Fitting a nanobody to a YbjN domain-containing protein

This site, on a YbjN domain-containing protein from Alphaproteobacteria, sets a greasy patch of leucine, tryptophan and tyrosine among many glutamates and a few arginines. A binder has to cover the patch while accommodating the charged groups around it.

Target sequence: MSTLLSSVEIRDNNPLDIVERVAGAADIPFERYNEEELLAAHYTGPWCEYEMWFAYSAEVDALEFRCGYDMKVPDERLADIHGLLALINENLWLGHFDLRQDERRPTWRHTFIFRGAPQPAEAQIEDVLGIALQECNRFYPAFQHVIWAGKSPREALDSALFETAGEA

Starting nanobody: QVQLVESGGGLVQAEGSLRLSCLVSGDGLSLGFLGWYRQAPGKQREFVARILSWGNIKYADSVRGRFTISKDNSKKTLYLQMGSLQPEDTAVYYCRLIRFDEYWGQGTQVTVSS

Predicted structure:
């Protein structure tokens, strides 16, 4: 008798609903694609527009978040960008920047996995959004310095940290 | 201006295969969603599959295991490899670039005969 009730557990707590609520409170206007199980937004950062995505994979109970810069890494700067990623990620406590070879767009990302556990809480989503924006704001100049100023990864990072340290 | 042009549709026997292509042209290529949708006669347009710029893929349950979505960024082309086709797959298939004003292609007819 109780087995049938267990197998019909309610699934009305889609984690994207939580994201929409949190983002709405932060005035980030995500567009929702219901069947695709996606949320998408543009966010105006201090340096460029960010593309933000949440993707829900119900099959594995995972919620993926990505925040990508409006930039493309040219071939000749790719090796230095890989070096920069290593240096930047050493300084991160949550998430990481990566660069997909077929996209060439530096992106901060973090994935929640929660099979066998409650889906992410509002506070966790809020924290990830805030951390993502802080880290993207903080490190964009380093990417800019490598790509457009031709600096080495170390020089670019040092210059970026001086610039962000000087901001009020 | 973004343009999406589908090709590869046609008539195929049940259990057959087709590969659809969608050429994406225009400036400022988005890193947004690329997807396939279909509309059978007398029915609403329905989701088939989508692929995100970083490769995350979602299929509709009705096609999972039979269809494969992929893209080739260098050719600016979205693909749908359709296998084990059934008469219920008969529809006009559309490609879509979701982010910027929901650009749609003109559609390509797929007809599966029994």
């Amino acid at each position: 008798m109780s087995t049938l009730l267990s197998s019909v557990e309610i699934r009305d707590n889609n984690p994207l609903d939580i994201v929409e609520r949190v983002a709405g409170a932060a005035d980030i206007p995500f567009e929702r694609y219901n069947e695709e199980e996606l949320l998408a937004a543009h966010y105006t950062g201090p340096w460029c527009e960010y593309e933000m995505w949440f993707a829900y994979s119900a099959e594995v109970d995972a919620l993926e978040f990505r925040c990508g810069y409006d930039m493309k890494v040219p071939d000749e700067r790719l090796a230095d960008i890989h070096g920069l990623l290593a240096l930047i990620n050493e300084n991160l406590w949550l998430g990481h920047f990566d660069l997909r070879q077929d996209e060439r767009r530096p992106t901060w990302r973090h994935t929640f996995i929660f099979r066998g556990a409650p889906q992410p809480a509002e506070a966790q989503i809020e924290d990830v959004l805030g951390i993502a924006l802080q880290e993207c704001n903080r490190f964009y100049p380093a990417f800019q310095h490598v790509i457009w100023a031709g600096k080495s990864p170390r020089e670019a990072l040092d210059s970026a940290l001086f610039e962000t340290a000087g901001e009020a | 201006q973004v343009q999406l042009v589908e090709s590869g549709g046609g008539l195929v026997q049940a259990e057959g295969s087709l590969r659809l292509s969608c050429l994406v042209s225009g400036d400022g290529l988005s890193l947004g969603f690329l997807g396939w949708y279909r509309q059978a006669p007398g029915k609403q347009r329905e989701f088939v599959a989508r692929i995100l710029s970083w490769g995350n893929i979602k299929y509709a349950d009705s096609v999972r295991g039979r269809f494969t979505i992929s893209k080739d960024n260098s050719k600016k082309t979205l693909y749908l490899q359709m296998g084990s086709l059934q008469p219920e797959d008969t529809a006009v298939y559309y490609c879509r670039l979701i982010r910027f004003d929901e650009y749609w292609g003109q559609g390509t007819q797929v007809t599966v005969s029994s």

Residues are numbered sequentially along each chain, not by an antibody scheme. All structures and outcomes here are computational predictions about the interface, not measurements. Each step mutates the baseline, the best design so far, and is judged against it.

Step 1. Q: Could I98V give the binder a tighter hold on the target? A: Yes, a much tighter predicted hold, and I98V enters the baseline. In the binder's CDR3, valine lies against the target's Tyr33 just as isoleucine does, but with one carbon fewer. Elsewhere, binder Lys71 gains a salt bridge to target Asp102. The smaller side chain may let the binder seat more comfortably.

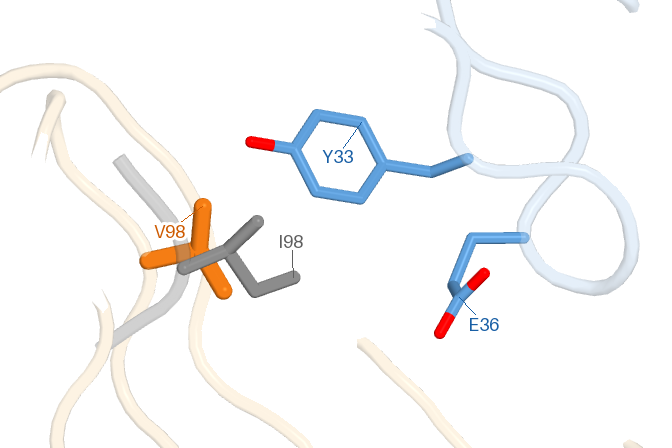
I98V beside target Tyr33 and Glu36, with the old side chain in gray, the new one in orange and target residues in blue. Only one of the repeated predictions is pictured each time, with dashes for its possible hydrogen bonds; the text follows the consensus of the predictions, so the two can differ.

Step 2. Q: How does R99Y alter the interaction? A: The modelled interaction is enhanced, and R99Y is kept. Arg99 in CDR3 sits near the target's Arg105, positive against positive. Tyrosine hydrogen-bonds to that arginine and rests against target Glu51, plausibly replacing repulsion with attraction. Binder Asp27 also gains a salt bridge to target Lys72, while binder Ser30 and Ser53 gain hydrogen bonds to target Asp102 and Arg100, respectively.

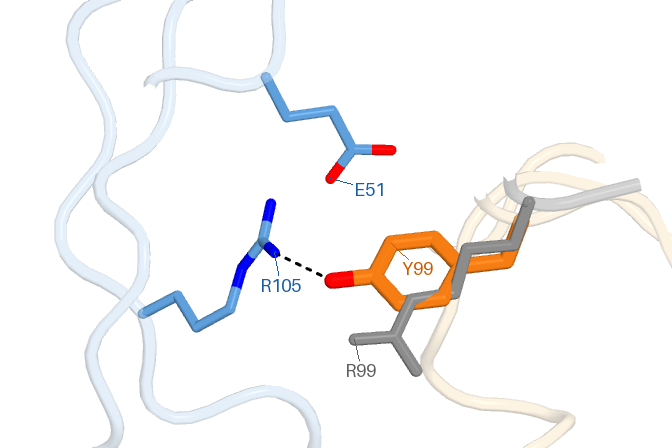
R99Y with target Glu51 and Arg105.

Step 3. Q: Is the L31R version a better binder than the baseline? A: No, they are predicted to be on par, so the baseline stands. Leu31 in CDR1 has no steady partner. Arginine forms a salt bridge with target Glu51 but brings its charge close to target Arg105, and the new bonds from binder Asp27 and Ser30 disappear. Gains and losses seem to cancel.

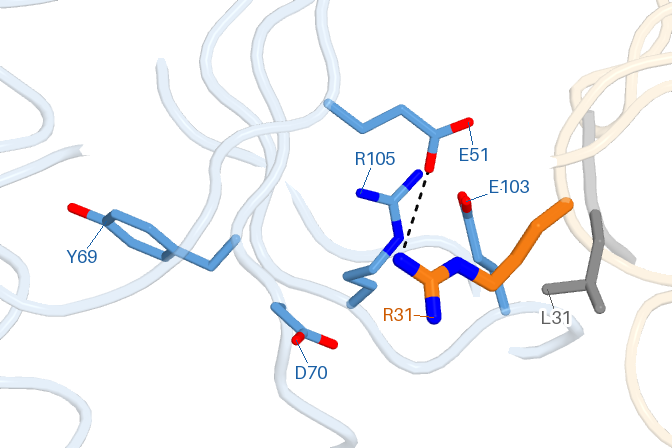
L31R with target Glu51, Glu103 and Arg105.

Step 4. Q: Do G32D, R50L, R96K and Y99F together improve affinity? A: No, predicted affinity drops sharply, and the model cannot place the binder reliably. In the baseline, binder Arg50 hydrogen-bonds to the backbone of target Glu36, and binder Arg96 pairs with its charge. Leucine cannot supply that side-chain bond, and lysine has a shorter reach. Position 32 also acquires a charge beside target Trp53, and position 99 loses its hydroxyl. Any of these could contribute.

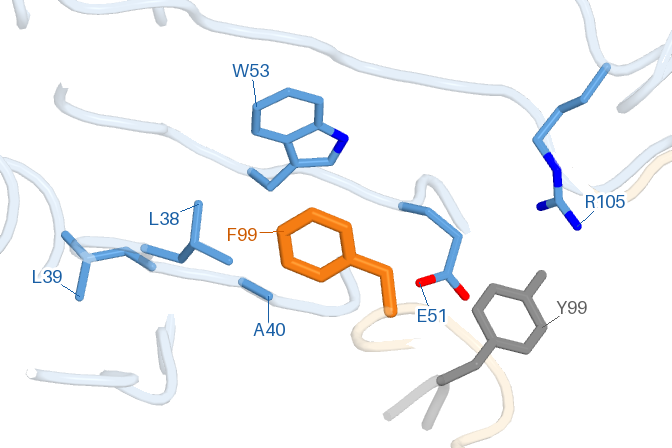
Y99F, one of this step's mutations, with target Glu51, Trp53 and Arg105.

Step 5. Q: Would G28A, F33A, N56D and V98I make binding worse or better? A: Far worse, by prediction. Binder Phe33 in CDR1 covers target Tyr33, Glu36, Leu38 and Trp53, whereas alanine only grazes Leu38. Binder Asn56 in CDR2 hydrogen-bonds to target Ser57 and Glu64; aspartate loses these bonds, perhaps repelled by the glutamate. Ile98 touches more of the target and Ala28 stays out of contact, but their separate effects are unknown.

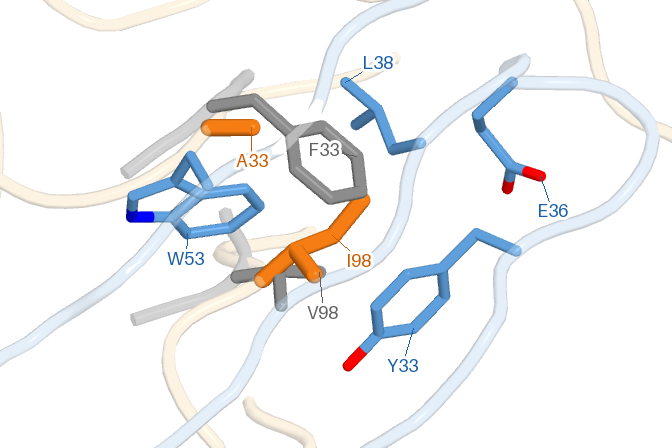
F33A and V98I with target Tyr33, Glu36, Leu38 and Trp53.

Step 6. Q: Could K58Q tighten the hold? A: No, the predicted hold is much looser, with no dependable binding pose. Lys58 in CDR2 lies along target Glu37, with which it forms a salt bridge in the starting design. Glutamine is polar but neutral, so positive charge probably matters beside this acidic stretch.

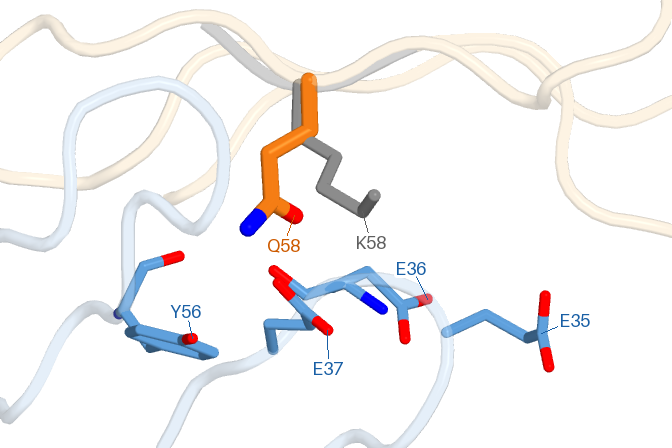
K58Q, laid onto the earlier design's pose, near target Glu35, Glu36 and Glu37.

Step 7. Q: What does V98Y do to the interaction? A: The computed interaction is greatly diminished. The ring reaches beyond target Tyr33 to Ala40, His42 and Trp53, while binder Phe33 loses touch with target Glu36. More contact need not mean a better fit: the extra bulk may disturb the neighbouring residues.

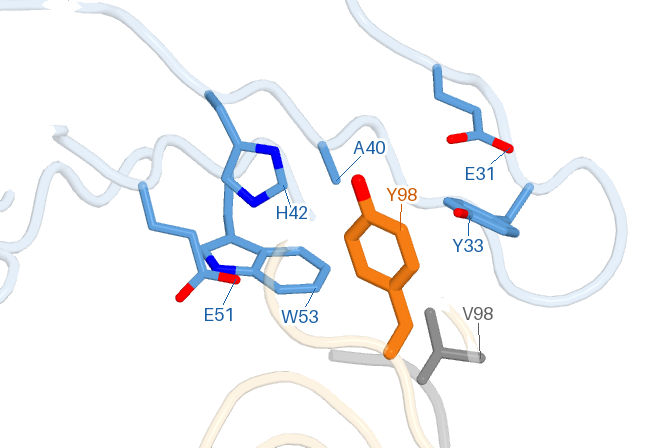
V98Y with target Tyr33, Ala40, His42 and Trp53.

Step 8. Q: Does combining R50F, N56L, Y99F and F100H raise affinity? A: No, predicted affinity falls steeply. Binder Phe50 still touches target Glu36 and Leu38, and binder Phe99 still meets target Glu51 and Arg105, but neither keeps its predecessor's hydrogen bond. Leu56 likewise gives up the bonds to target Ser57 and Glu64, while His100 stays against target His42. Stripping polar partners from a charged surface is a likely cost, though no mutation is isolated.

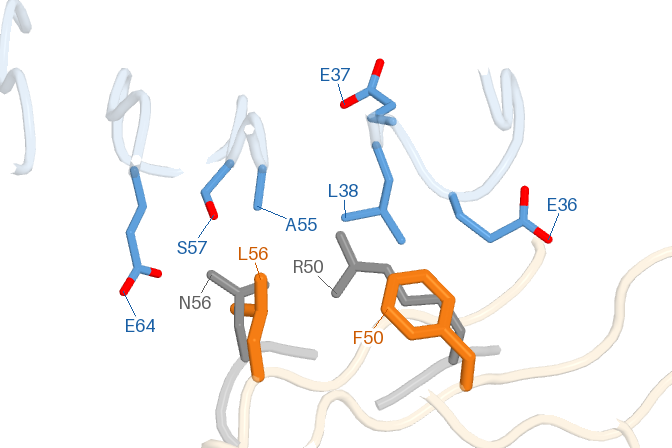
R50F and N56L with target Glu36, Leu38, Ser57 and Glu64.

Step 9. Q: Would F33L make the binder worse or better? A: Worse, the model predicts. Leucine keeps contact with target Glu36, Leu38 and Trp53 but no longer reaches target Tyr33. It is still hydrophobic, so its shorter, branched shape may simply suit the patch less well.

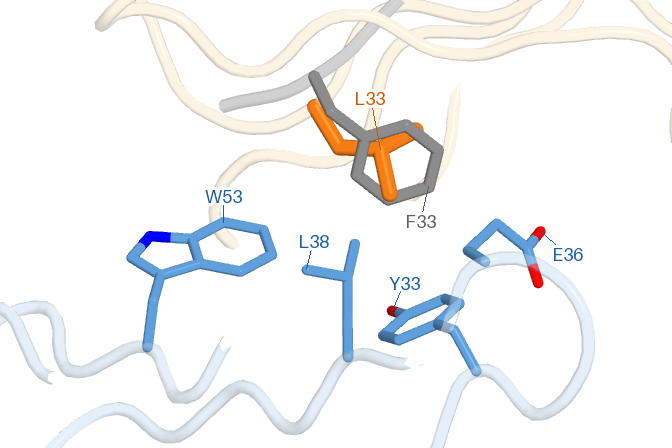
F33L with target Tyr33, Glu36, Leu38 and Trp53.

Step 10. Q: Could F100N give a tighter hold? A: No, the predicted hold stays similar, and the baseline is unchanged. Phe100 in CDR3 leans on target His42, and asparagine hydrogen-bonds to it instead. Histidine is both aromatic and polar, which may explain why either partner serves.

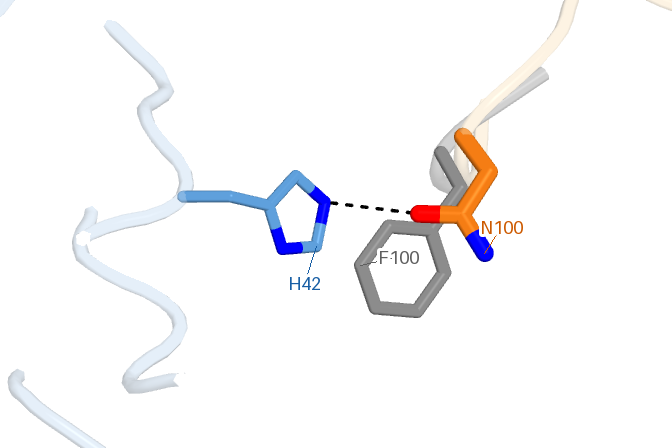
F100N with target His42.

Step 11. Q: How does F33V affect the interaction? A: The predicted interaction is severely diminished, and no convincing pose emerges. Valine is shorter than leucine and branches next to the backbone. It probably cannot span the surface around target Leu38 and Trp53 that phenylalanine covers.

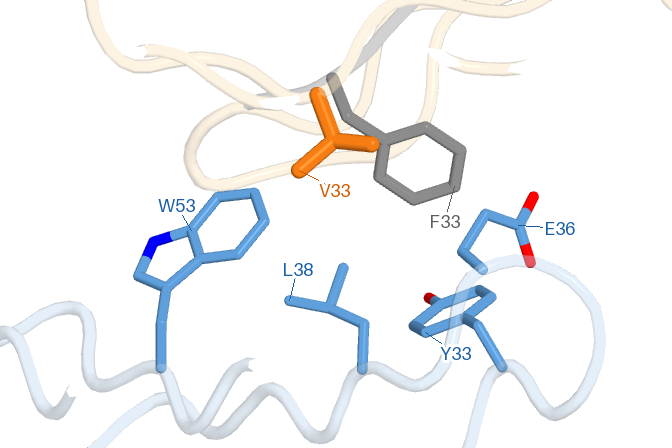
F33V with target Tyr33, Glu36, Leu38 and Trp53.

Step 12. Q: Does the version with F33W, L52N, N56F and Y99R beat the baseline? A: No, it is predicted to be a far poorer binder. The pose shifts, and binder Trp33 hydrogen-bonds to the backbone of target Glu36 while binder Arg50 loses that bond. Position 52 trades target Leu38 for a bond to Ser57, and position 56 swaps its hydrogen bonds for contact with target Glu59 and Val60. Arg99 pairs with target Glu103 but again approaches the like charge of Arg105. The new contacts apparently fail to make up for the old arrangement.

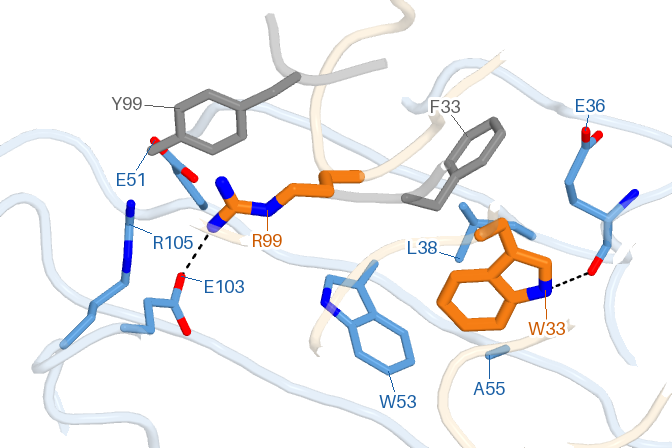
F33W and Y99R with target Glu36, Leu38, Trp53, Glu103 and Arg105.

Step 13. Q: Is the F100I version the better binder? A: No, it is poorer in the prediction. Isoleucine only brushes target His42. It offers neither phenylalanine's flat ring nor asparagine's hydrogen bond, so greasiness alone seems insufficient here.

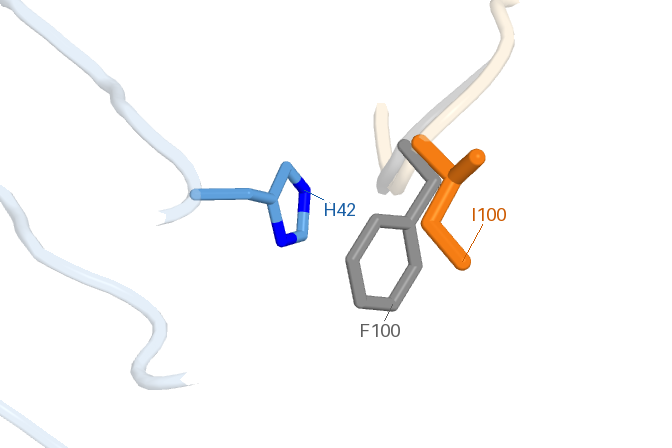
F100I with target His42.

Step 14. Q: Does V98I by itself improve affinity? A: No, computed affinity drops heavily, in agreement with step 1. Both side chains meet target Tyr33, and binder Phe100 even gains contacts with target His42 and Glu49. The contacts do not explain the loss, but both larger residues tried at position 98 fare worse than valine.

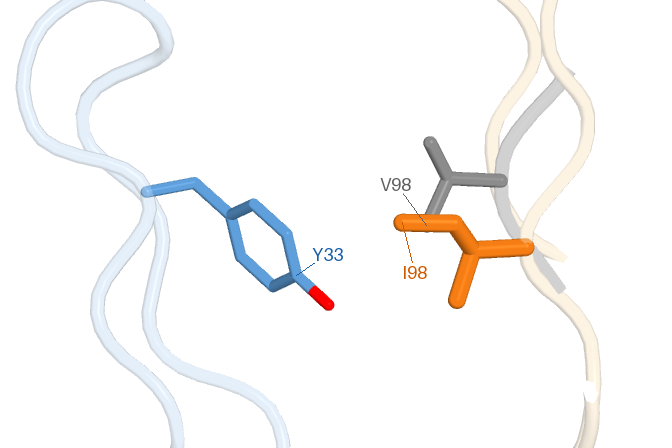
V98I with target Tyr33.

Step 15. Q: Would R50N, W54V, K58Q and R96N leave binding worse or better? A: Much worse in the model, which finds no trustworthy pose. The binder loses the positive charges facing target Glu36 and Glu37. It also loses the CDR2 tryptophan that lies against target Trp53, Arg66 and Arg100 and hydrogen-bonds to Glu64. K58Q alone is already very damaging, so the cost of the others cannot be read from this step.

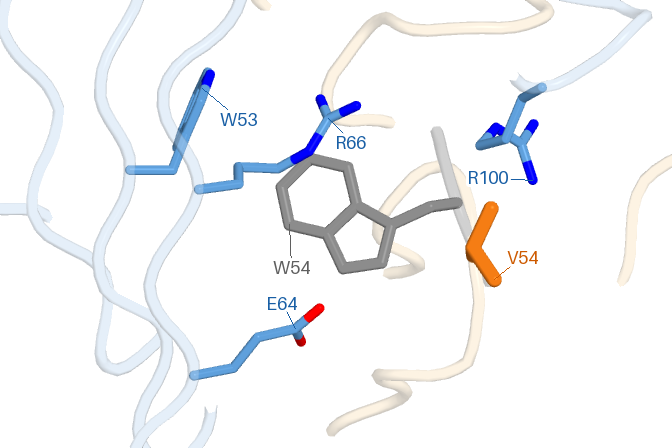
W54V, laid onto the earlier design's pose, with target Trp53, Glu64, Arg66 and Arg100.

Step 16. Q: Could S30N, L31R, F33M and F100K together tighten the hold? A: Yes, the predicted hold is tighter, and all four are kept. Binder Asn30 retains serine's bond to the backbone of target Asp102 and adds close contact with that residue. Arg31 now bonds to the backbone of target Glu103, although it remains near Arg105. Flexible Met33 covers target Leu38 and Trp53 without phenylalanine's contacts to Tyr33 and Glu36, and Lys100 lies along target His42. Added positive charge may suit this acidic surface, but L31R alone makes little difference, and the credit belongs to the combination.

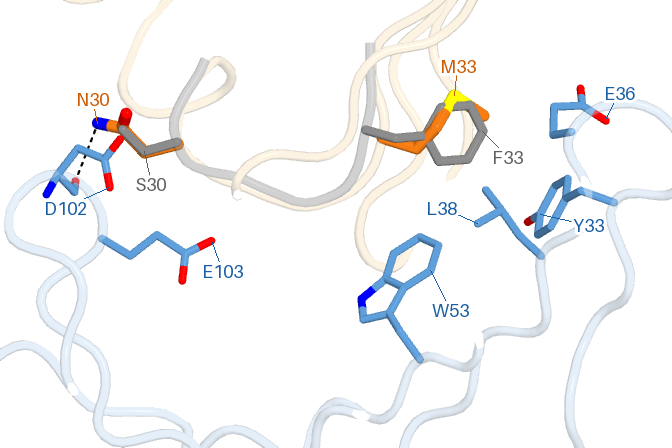
F33M and S30N with target Leu38, Trp53, Asp102 and Glu103.

The best design overall carries S30N, L31R, F33M, I98V, R99Y and F100K. It is predicted to bind far better than the start, with a confidently modelled interface.

Final nanobody: QVQLVESGGGLVQAEGSLRLSCLVSGDGLNRGMLGWYRQAPGKQREFVARILSWGNIKYADSVRGRFTISKDNSKKTLYLQMGSLQPEDTAVYYCRLVYKDEYWGQGTQVTVSS

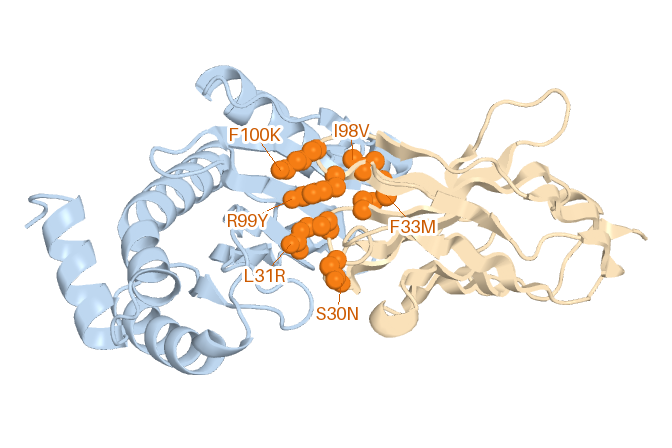
The final complex, with the target in pale blue, the binder in pale orange and side chains that differ from the start as orange spheres.

The predictions favor a binder that meets the target's acidic Glu36 and Glu37 with positive side chains: arginines at 50 and 96 and lysine at 58, of which only the lysine is tested alone. They favor phenylalanine at binder position 33 over target Leu38 and Trp53, or methionine in the final combination. Binder Trp54 and Asn56 remain as hydrogen-bond partners for target Glu64, though they too are changed only in groups.

In CDR3, the preferred residues are a compact valine at 98 against target Tyr33, a neutral tyrosine at 99 near target Glu51 and Arg105, and an aromatic or polar side chain at 100 beside target His42. The predictions argue against enlarging 98, putting leucine or valine at 33, neutralizing 58, and using arginine at 99 or isoleucine at 100.